# Designing a minibinder against GreA

The target is GreA from the Microgenomates group, a bacterial transcription elongation factor.

Target sequence, possibly a single domain of the protein: MIMNAKNFDNQVRLITKEGFENLRKKLLKLEDKRPYLVDRLEHARSMGDLAENSEYHSAKEDLEFLDRQIDESREAITHLRVAQNRNDHSRVLLGCRVKVVADDGKQIVFMIVGDYESDPLKGKISYSSPLGKALFEKRVGDKAMVKTPNGIVHYKILAIN

The site under study spans strands bearing I108, F110 and Y155, a stretch from D115 to L131, and a loop containing P149 and N150. It extends to the target's N-terminal region and to a helix carrying E72, E75 and H79.

The binder has 63 residues and three helices. Starting sequence: MSEFKKVIKKLVKLDKKPSSKDVKKEYKKLYNKAVKLYKELKEKGKADEWAQALFQSVPPPPP

Co-folded model of the target and the binder:
Amino acid sequence: MIMNAKNFDNQVRLITKEGFENLRKKLLKLEDKRPYLVDRLEHARSMGDLAENSEYHSAKEDLEFLDRQIDESREAITHLRVAQNRNDHSRVLLGCRVKVVADDGKQIVFMIVGDYESDPLKGKISYSSPLGKALFEKRVGDKAMVKTPNGIVHYKILAIN
Amino acid sequence: MSEFKKVIKKLVKLDKKPSSKDVKKEYKKLYNKAVKLYKELKEKGKADEWAQALFQSVPPPPP
């Protein structure tokens, strides 16, 4: 499932402006490679005996892989909506940095992002993830509860920037 | 912890792909593995706040 429980059935997904621009740049780079692979395939095809031509088969596989990547990127983009930039730091919204304190007293900073921008190892948490949903639209001083298969976890929001 | 982070990274990548029967099946398999690995970390006293946050950063599969 590329979508979590909240985003089933081709629902619109939010993304930051920067995230959308990065996806479009990625798509443009993929599209820029295509003419080279097409030329490579045509060159290999011109050498005859297509059934035994390893360069033809390699070029065909590379082009098919590229086209699949292009199609996946185009499909992802069709389901995105760029979140409005309101400079509203009174609530946890897309693009905000949120400082919380966990049950053990340690402080953590997350950035709330869209699904396609998620990178939990760098602290970028999707607004639709369990943690993101618990924090989204909360205010400083609010408590957030996250249910996991292994128990309930609490956070208190210390700052939103 | 290294194996847990790798599974989380794979789950994040799968969540970005178009939905398909194969992607859904693999996501569920890896999510169940993440649950097991997190439980093992917790039992060994190695489930710190970062491991907790990483686990909470990926959605559970639908029923």

Nothing here rests on measurement: every structure and every effect on binding is predicted. Each round makes one or more swaps in the parent sequence, meaning the best design so far, and is judged against it. Swaps are always in the binder, and target residues are marked as such. At the outset, the binder has no reliable placement on GreA.

## Helix 1 and the following loop

Round 1 makes K16S in helix 1, where the lysine has no assignable partners yet. Predicted binding after K16S is weaker, and the swap is dropped. The variant cannot be placed reliably either, so contacts offer no explanation.

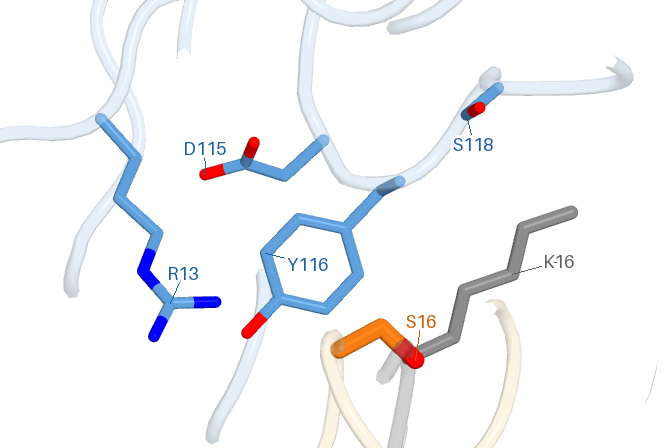
K16S, with the old side chain in gray, the new one in orange, and target R13, D115, Y116 and S118 in blue. Only one of the repeated predictions is pictured each time, with dashes for its possible hydrogen bonds; a bond that most other predictions lack is treated as absent in the text.

Round 2 tries V12F, a turn earlier on the same helix and likewise without known partners. Should V12F be made, recognition of the target is predicted to deteriorate, so valine stays. The placement remains uncertain, and we can only guess that an aromatic ring is too bulky here.

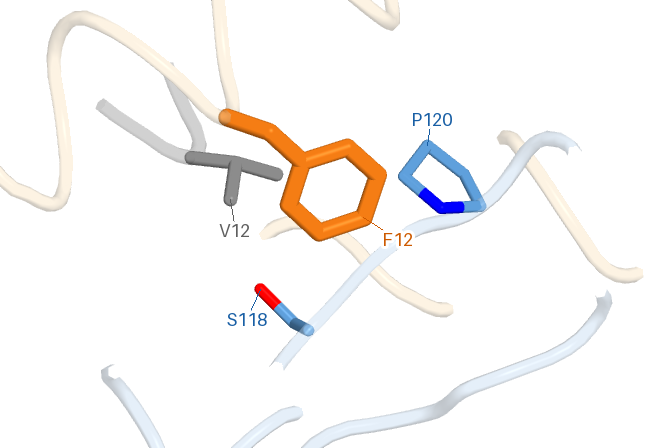
V12F beside target S118 and P120.

Round 3 makes S19P in the loop after helix 1, where the serine's contacts are also undefined. S19P is expected to improve binding, and it enters the parent sequence. The binder now has a defined placement, with P19 just grazing target I2. So faint a contact hardly explains the gain. Proline restricts backbone rotation, and it may help by steadying the loop.

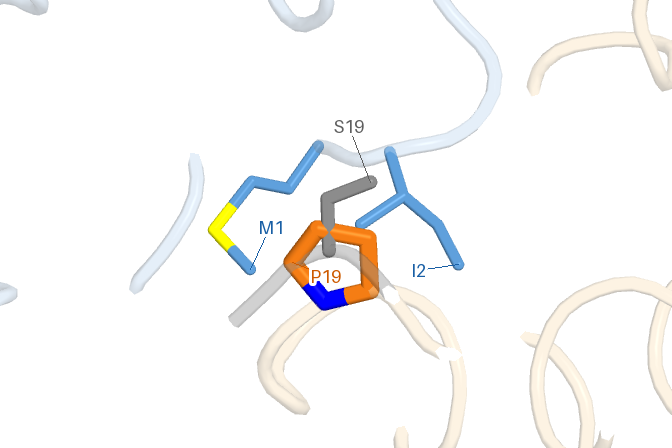
S19P near target M1 and I2.

## Helices 2 and 3 and the tail

Round 4 makes A53V in helix 3, where alanine rests against target F110. Modelled binding after A53V is much stronger, and the swap is kept. Valine packs against target I108 and L131, while binder K16 gains a contact with target S118. Its two extra methyl groups probably fill this hydrophobic patch more fully than alanine can, burying nonpolar surface with a side chain that has little flexibility to lose.

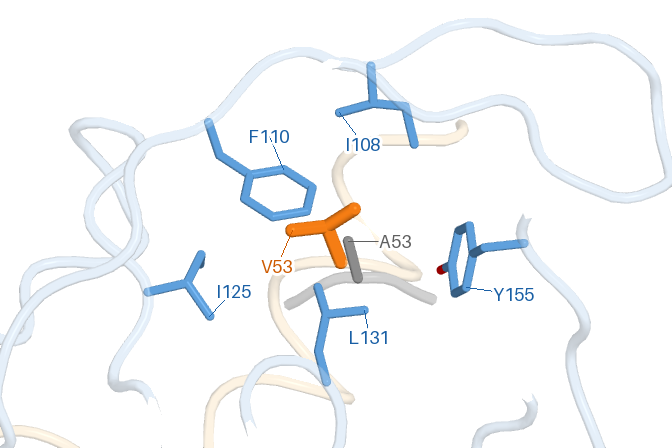
A53V among target I108, F110, I125, L131 and Y155.

Round 5 tries P60L in the tail, where proline brushes target M3 and P130. With this swap, predicted recognition continues essentially unaltered, and the parent sequence stands. Leucine lies against target P149, and binder Y27 meets target I2. New contacts, we see, need not bring a net benefit.

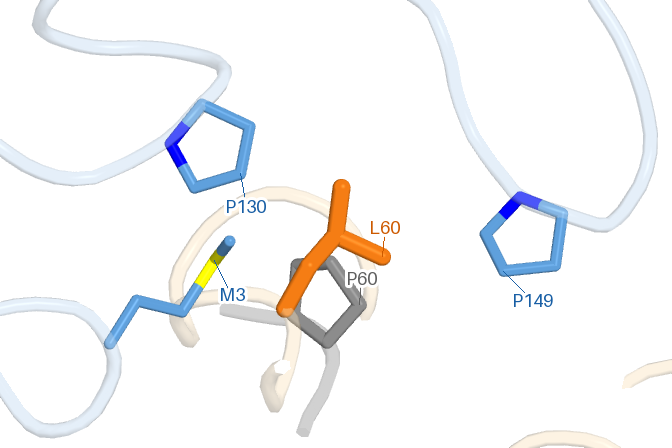
P60L with target M3, P130 and P149.

Round 6 makes Y38F, taking the hydroxyl off a helix 2 tyrosine that leans on target N150. Y38F is expected to leave binding about as it is, and is not adopted. The ring still meets N150, suggesting that the hydroxyl adds little. Elsewhere, binder D15 gains a hydrogen bond to the backbone of target I2, while binder K16 leaves target S118 and binder Q52 loses its hydrogen bond to target Y155.

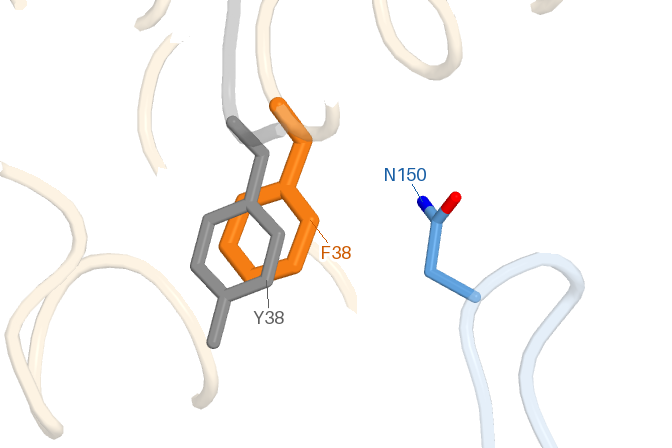
Y38F next to target N150.

## Across the helical face

Round 7 combines V12H/L14I/K24A/S57M. In the parent sequence, V12 touches target S118 and P120, and S57 also touches P120, while L14 and K24 have no lasting partners. Computed binding after these swaps is far weaker, and all are discarded. The binder no longer has a dependable placement. Larger side chains at 12 and 57 may crowd target P120, but no single swap can be blamed.

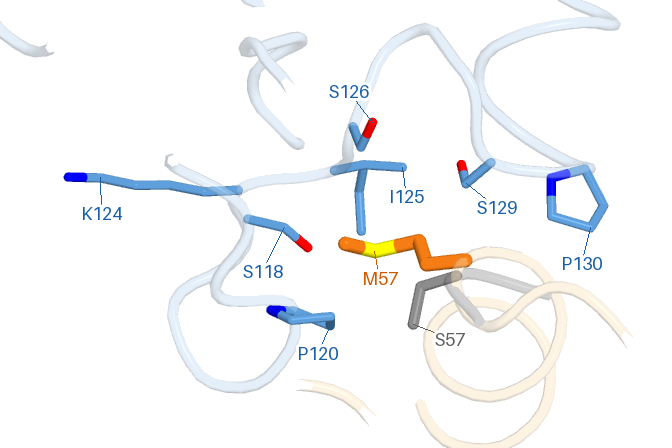
S57M, with the variant laid onto the parent's pose, near target S118, P120, I125 and P130.

Round 8 combines K5E/D15L/W50K/P60L. Beforehand, K5 lies against target L121 and W50 against target I108 and G123; D15 grazes target M3, and P60 grazes target M3 and P130. Should these swaps be made, recognition is predicted to improve, and all four join the parent sequence.

The binder shifts on the target. L15 packs against target D115 and hydrogen-bonds through its backbone to target R13, L60 settles onto target M3 and P130, and E5 and K50 only skim target L121. Binder K16 gains a backbone hydrogen bond to target Y116, P18 reaches target E75, and K42 bonds to the backbone of target N150. In exchange, K16 stops packing against target S118, V53 leaves target I108, and Q52 loses its bond to target Y155. The benefit may lie in the new seating as a whole. Only P60L has been tried alone, with no clear effect, so credit belongs to the set.

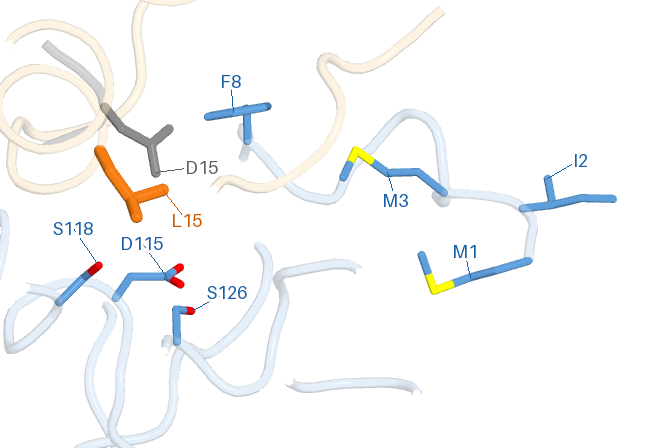
D15L with target M3, F8, D115, S118 and S126 among its surroundings.

Round 9 tries K50N, replacing the lysine that skims target L121. K50N is expected to leave binding much as it is, so lysine remains. Asparagine finds no steady partner, although binder V23 now touches target F8. Position 50 seems to contribute little directly in this arrangement.

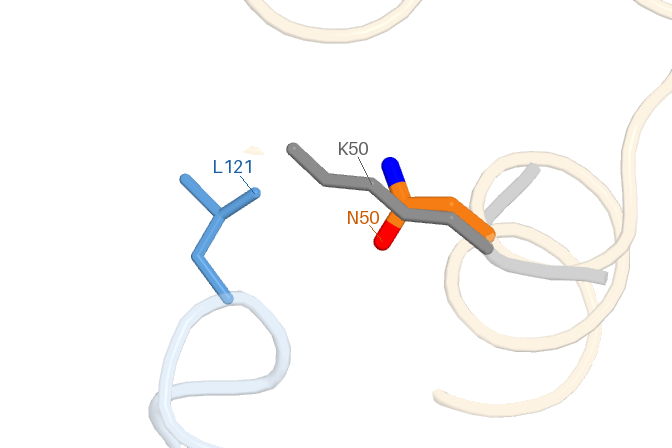
K50N near target L121.

Round 10 combines K16F/P19D/Y27N/P62L. K16 packs against target Y116, bonds to it through its own backbone, and also hydrogen-bonds to the backbone of target S118. P19 rests on target H79, Y27 has no steady partner, and P62 brushes target M3 and A5. Predicted binding after these swaps is weaker, and the set is rejected.

F16 lies against target D115 and Y116 but makes neither hydrogen bond, and D19 forms a salt bridge with target R13. Binder M1 and E5 settle against target L121, while binder P18, V35 and K42 lose their respective contacts with target E75, P149 and N150. These scattered losses plausibly outweigh the salt bridge, though we cannot tell which swap causes them.

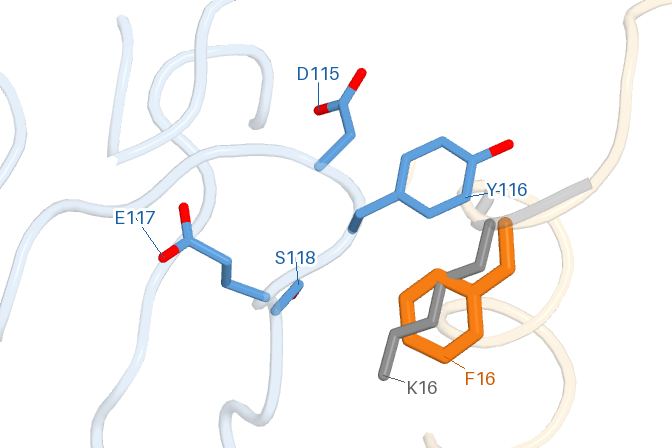
K16F beside target D115, Y116, E117 and S118.

Round 11 combines L15Y/P19R/E49M/P61W. L15 engages target R13 and D115, P19 rests on target H79, and P61 grazes target M3. E49 lies along target K106 and I108, close to the like charge of target D104. Should this set be introduced, predicted recognition continues about unaltered, and the parent sequence is retained.

Y15 keeps leucine's contacts and adds hydrogen bonds to target D115 and S128. M49 spreads over target A102, K106, Q107, I108 and Y155. Binder M1 and E5 also meet target L121, and Q52 bonds to target Y155. However, R19 brings positive charge near target R13, W61 finds no steady partner, and binder V53, S57 and P59 lose target F110, I125 and S128, respectively. Gains and losses may simply cancel.

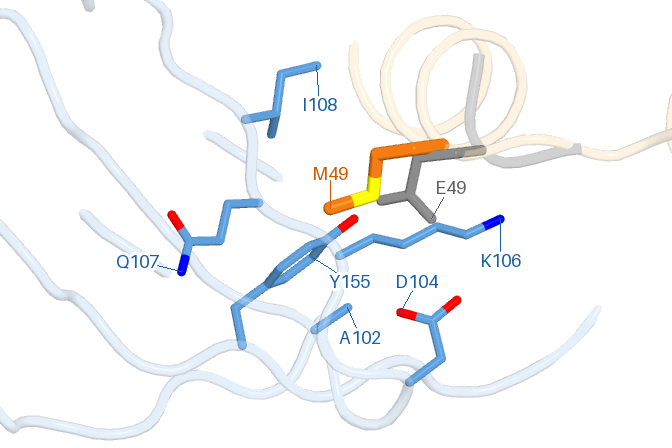
E49M among target A102, D104, K106, Q107, I108 and Y155.

## Around target N150 and Y155

Round 12 repeats Y38F in the current parent sequence, where tyrosine still leans on target N150. The swap is expected to leave binding roughly as it is, and is set aside. Phenylalanine preserves the contact, and binder E49 is no longer close to target D104. In both backgrounds, the ring appears sufficient.

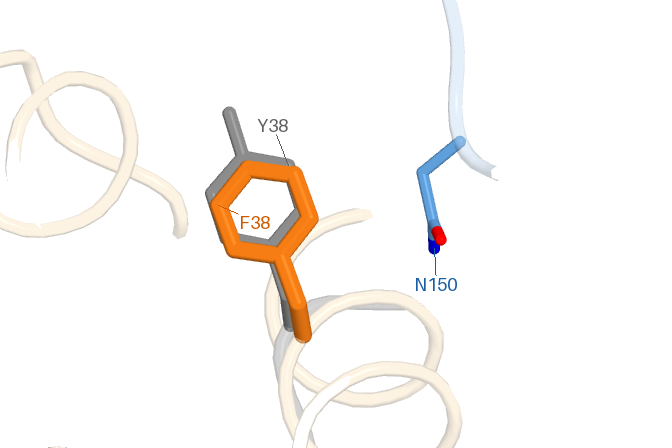
Y38F and target N150.

Round 13 makes Q56E in helix 3. The glutamine shares a backbone-to-backbone hydrogen bond with target L131, packs against target V146 and Y155, and hydrogen-bonds to that tyrosine. Modelled binding after Q56E is about the same, so glutamine stays. Glutamate keeps all these contacts and adds target V153, while binder K16 loses its backbone bond to target Y116. The similar shape of the two side chains, both able to accept a hydrogen bond, likely explains the tolerance.

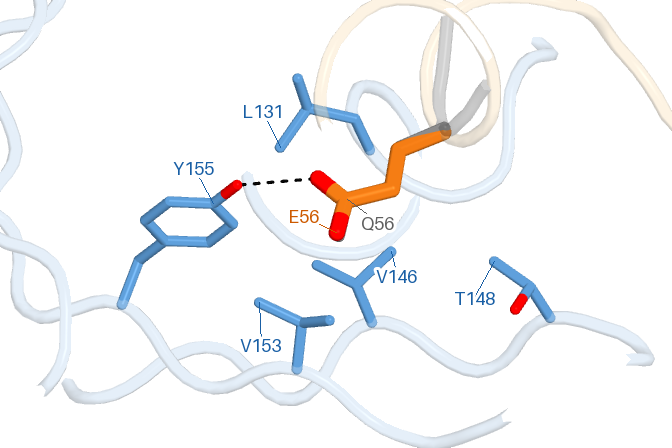
Q56E among target L131, V146, T148, V153 and Y155.

## Around target P120 and the N-terminal region

Round 14 tries V12A, trimming the valine that sits against target S118 and P120. With V12A, recognition is predicted to continue largely unaltered, and valine is retained. Alanine touches the same pair. Binder I8 reaches target P120, and M1 and E5 reach target L121, while K16 loses its bond to the backbone of target S118. Taken with the phenylalanine and histidine variants, this suggests that position 12 tolerates shrinking more readily than growing.

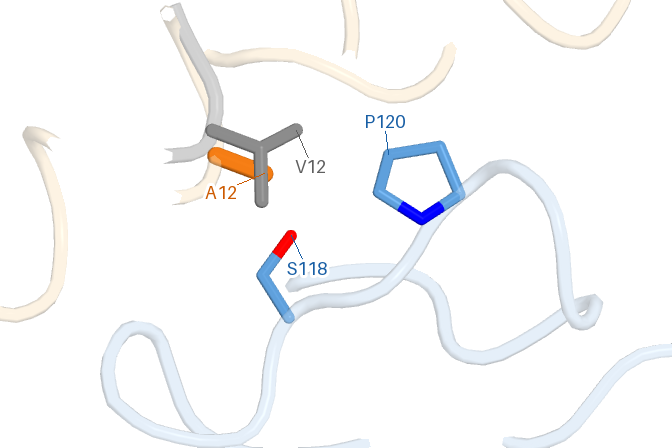
V12A beside target S118 and P120.

Round 15 makes K24D, reversing the charge of a helix 2 residue that now lies against target F8. K24D is expected to make little difference to binding, and is not kept. Aspartate has no lasting contact, and binder K16 again loses its backbone bond to target Y116. Neither interaction appears essential.

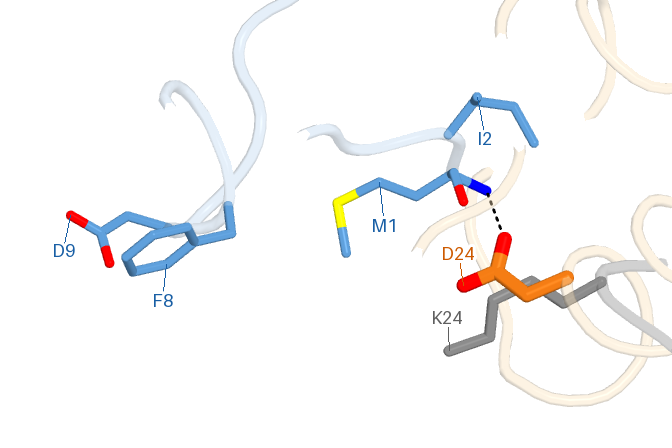
K24D with target M1, I2, F8 and D9.

Round 16 combines L15N/K17R/P18S/P59L. L15 engages target R13 and D115, and K17 brushes target R13 and Y116. P18 rests on target E72 and E75, and P59 on target S128 and S129. Computed binding after these swaps is weaker, so none is carried forward.

N15 keeps the backbone bond to target R13 but no longer packs against target D115. R17 forms a salt bridge with target E72 while approaching the like charge of target R68. S18 only grazes the two glutamates, and L59 keeps both serine contacts. Poorer packing at 15 and 18, a looser loop or charge repulsion could each contribute.

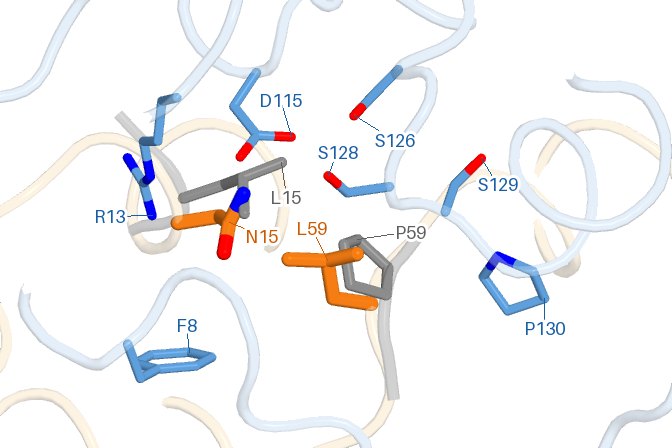
P59L and L15N with target F8, R13, D115, S128 and S129.

## Beside target D104 and P149

Round 17 tries E49K. The glutamate lies along target K106 and I108, near the negative charge of target D104. Should E49K be made, predicted recognition remains much the same, and glutamate stays. Lysine keeps the packing and forms a salt bridge with D104, while binder K16 loses its backbone bond to target Y116. Water may screen the new charge pair, or the neighbouring target K106 may offset it.

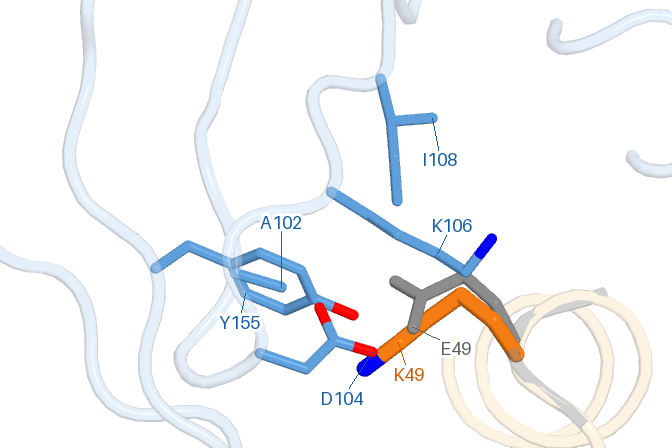
E49K near target A102, D104, K106, I108 and Y155.

Round 18 makes V35Q in helix 2, where valine touches target P149 and bonds through its backbone to target N150. V35Q is expected to leave binding about as it is, and is not adopted. Glutamine keeps both interactions and adds a hydrogen bond to N150. Binder L60 gains contact with target P149 as binder F55 loses it. The new bond may do little more than replace one with water.

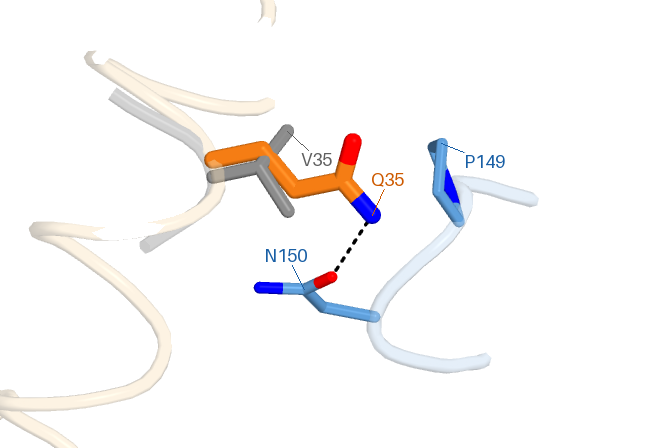
V35Q beside target P149 and N150.

## The interface as a whole

The best design is the parent sequence established in round 8, carrying K5E/D15L/S19P/W50K/A53V/P60L. Its predicted binding is far better than that of the start, and its interface is modelled with confidence.

Final sequence: MSEFEKVIKKLVKLLKKPPSKDVKKEYKKLYNKAVKLYKELKEKGKADEKAQVLFQSVPLPPP

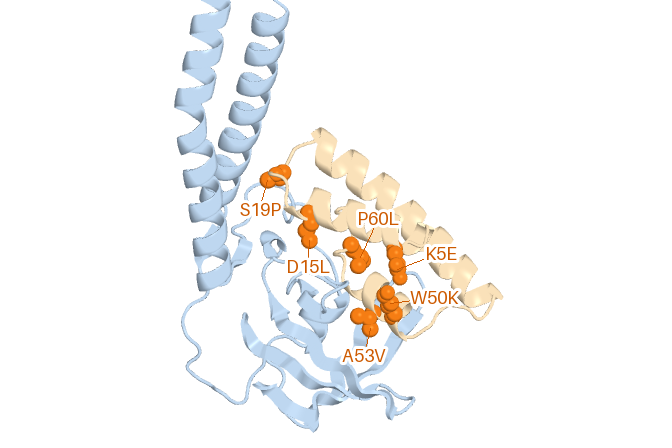
The whole final complex, with the target in pale blue, the binder in pale orange and side chains that differ from the start as orange spheres.

What does GreA want from a binder? The predictions favor a helix 3 that covers its hydrophobic surface. The clearest preference is valine over alanine at 53, which ends up against target F110. Alongside it, L54 covers target P120 and L121, F55 meets target T148 through N150, and the small S57 fits against target P120 and I125, although none of these three is varied alone. Position 56 accepts glutamine or glutamate, each bonding to target L131 and Y155.

Around this core, the predictions favor a small side chain at binder position 12, lysine at 16 beside target Y116 and S118, and proline at 19. Leucines at 15 and 60 and proline at 18 supply further packing, but their support comes only from combined swaps. Helix 2 holds target P149 and N150 through Y31, V35, Y38 and K42, with glutamine tolerated at 35 and phenylalanine at 38.

The predictions argue against bulk near target P120, replacing binder K16, and sacrificing packing along the binder's first loop, with the caution that much of this evidence comes from grouped swaps. They give little reward for an extra salt bridge at 49 or hydrogen bond at 35, and most clearly favor a close nonpolar fit on helix 3.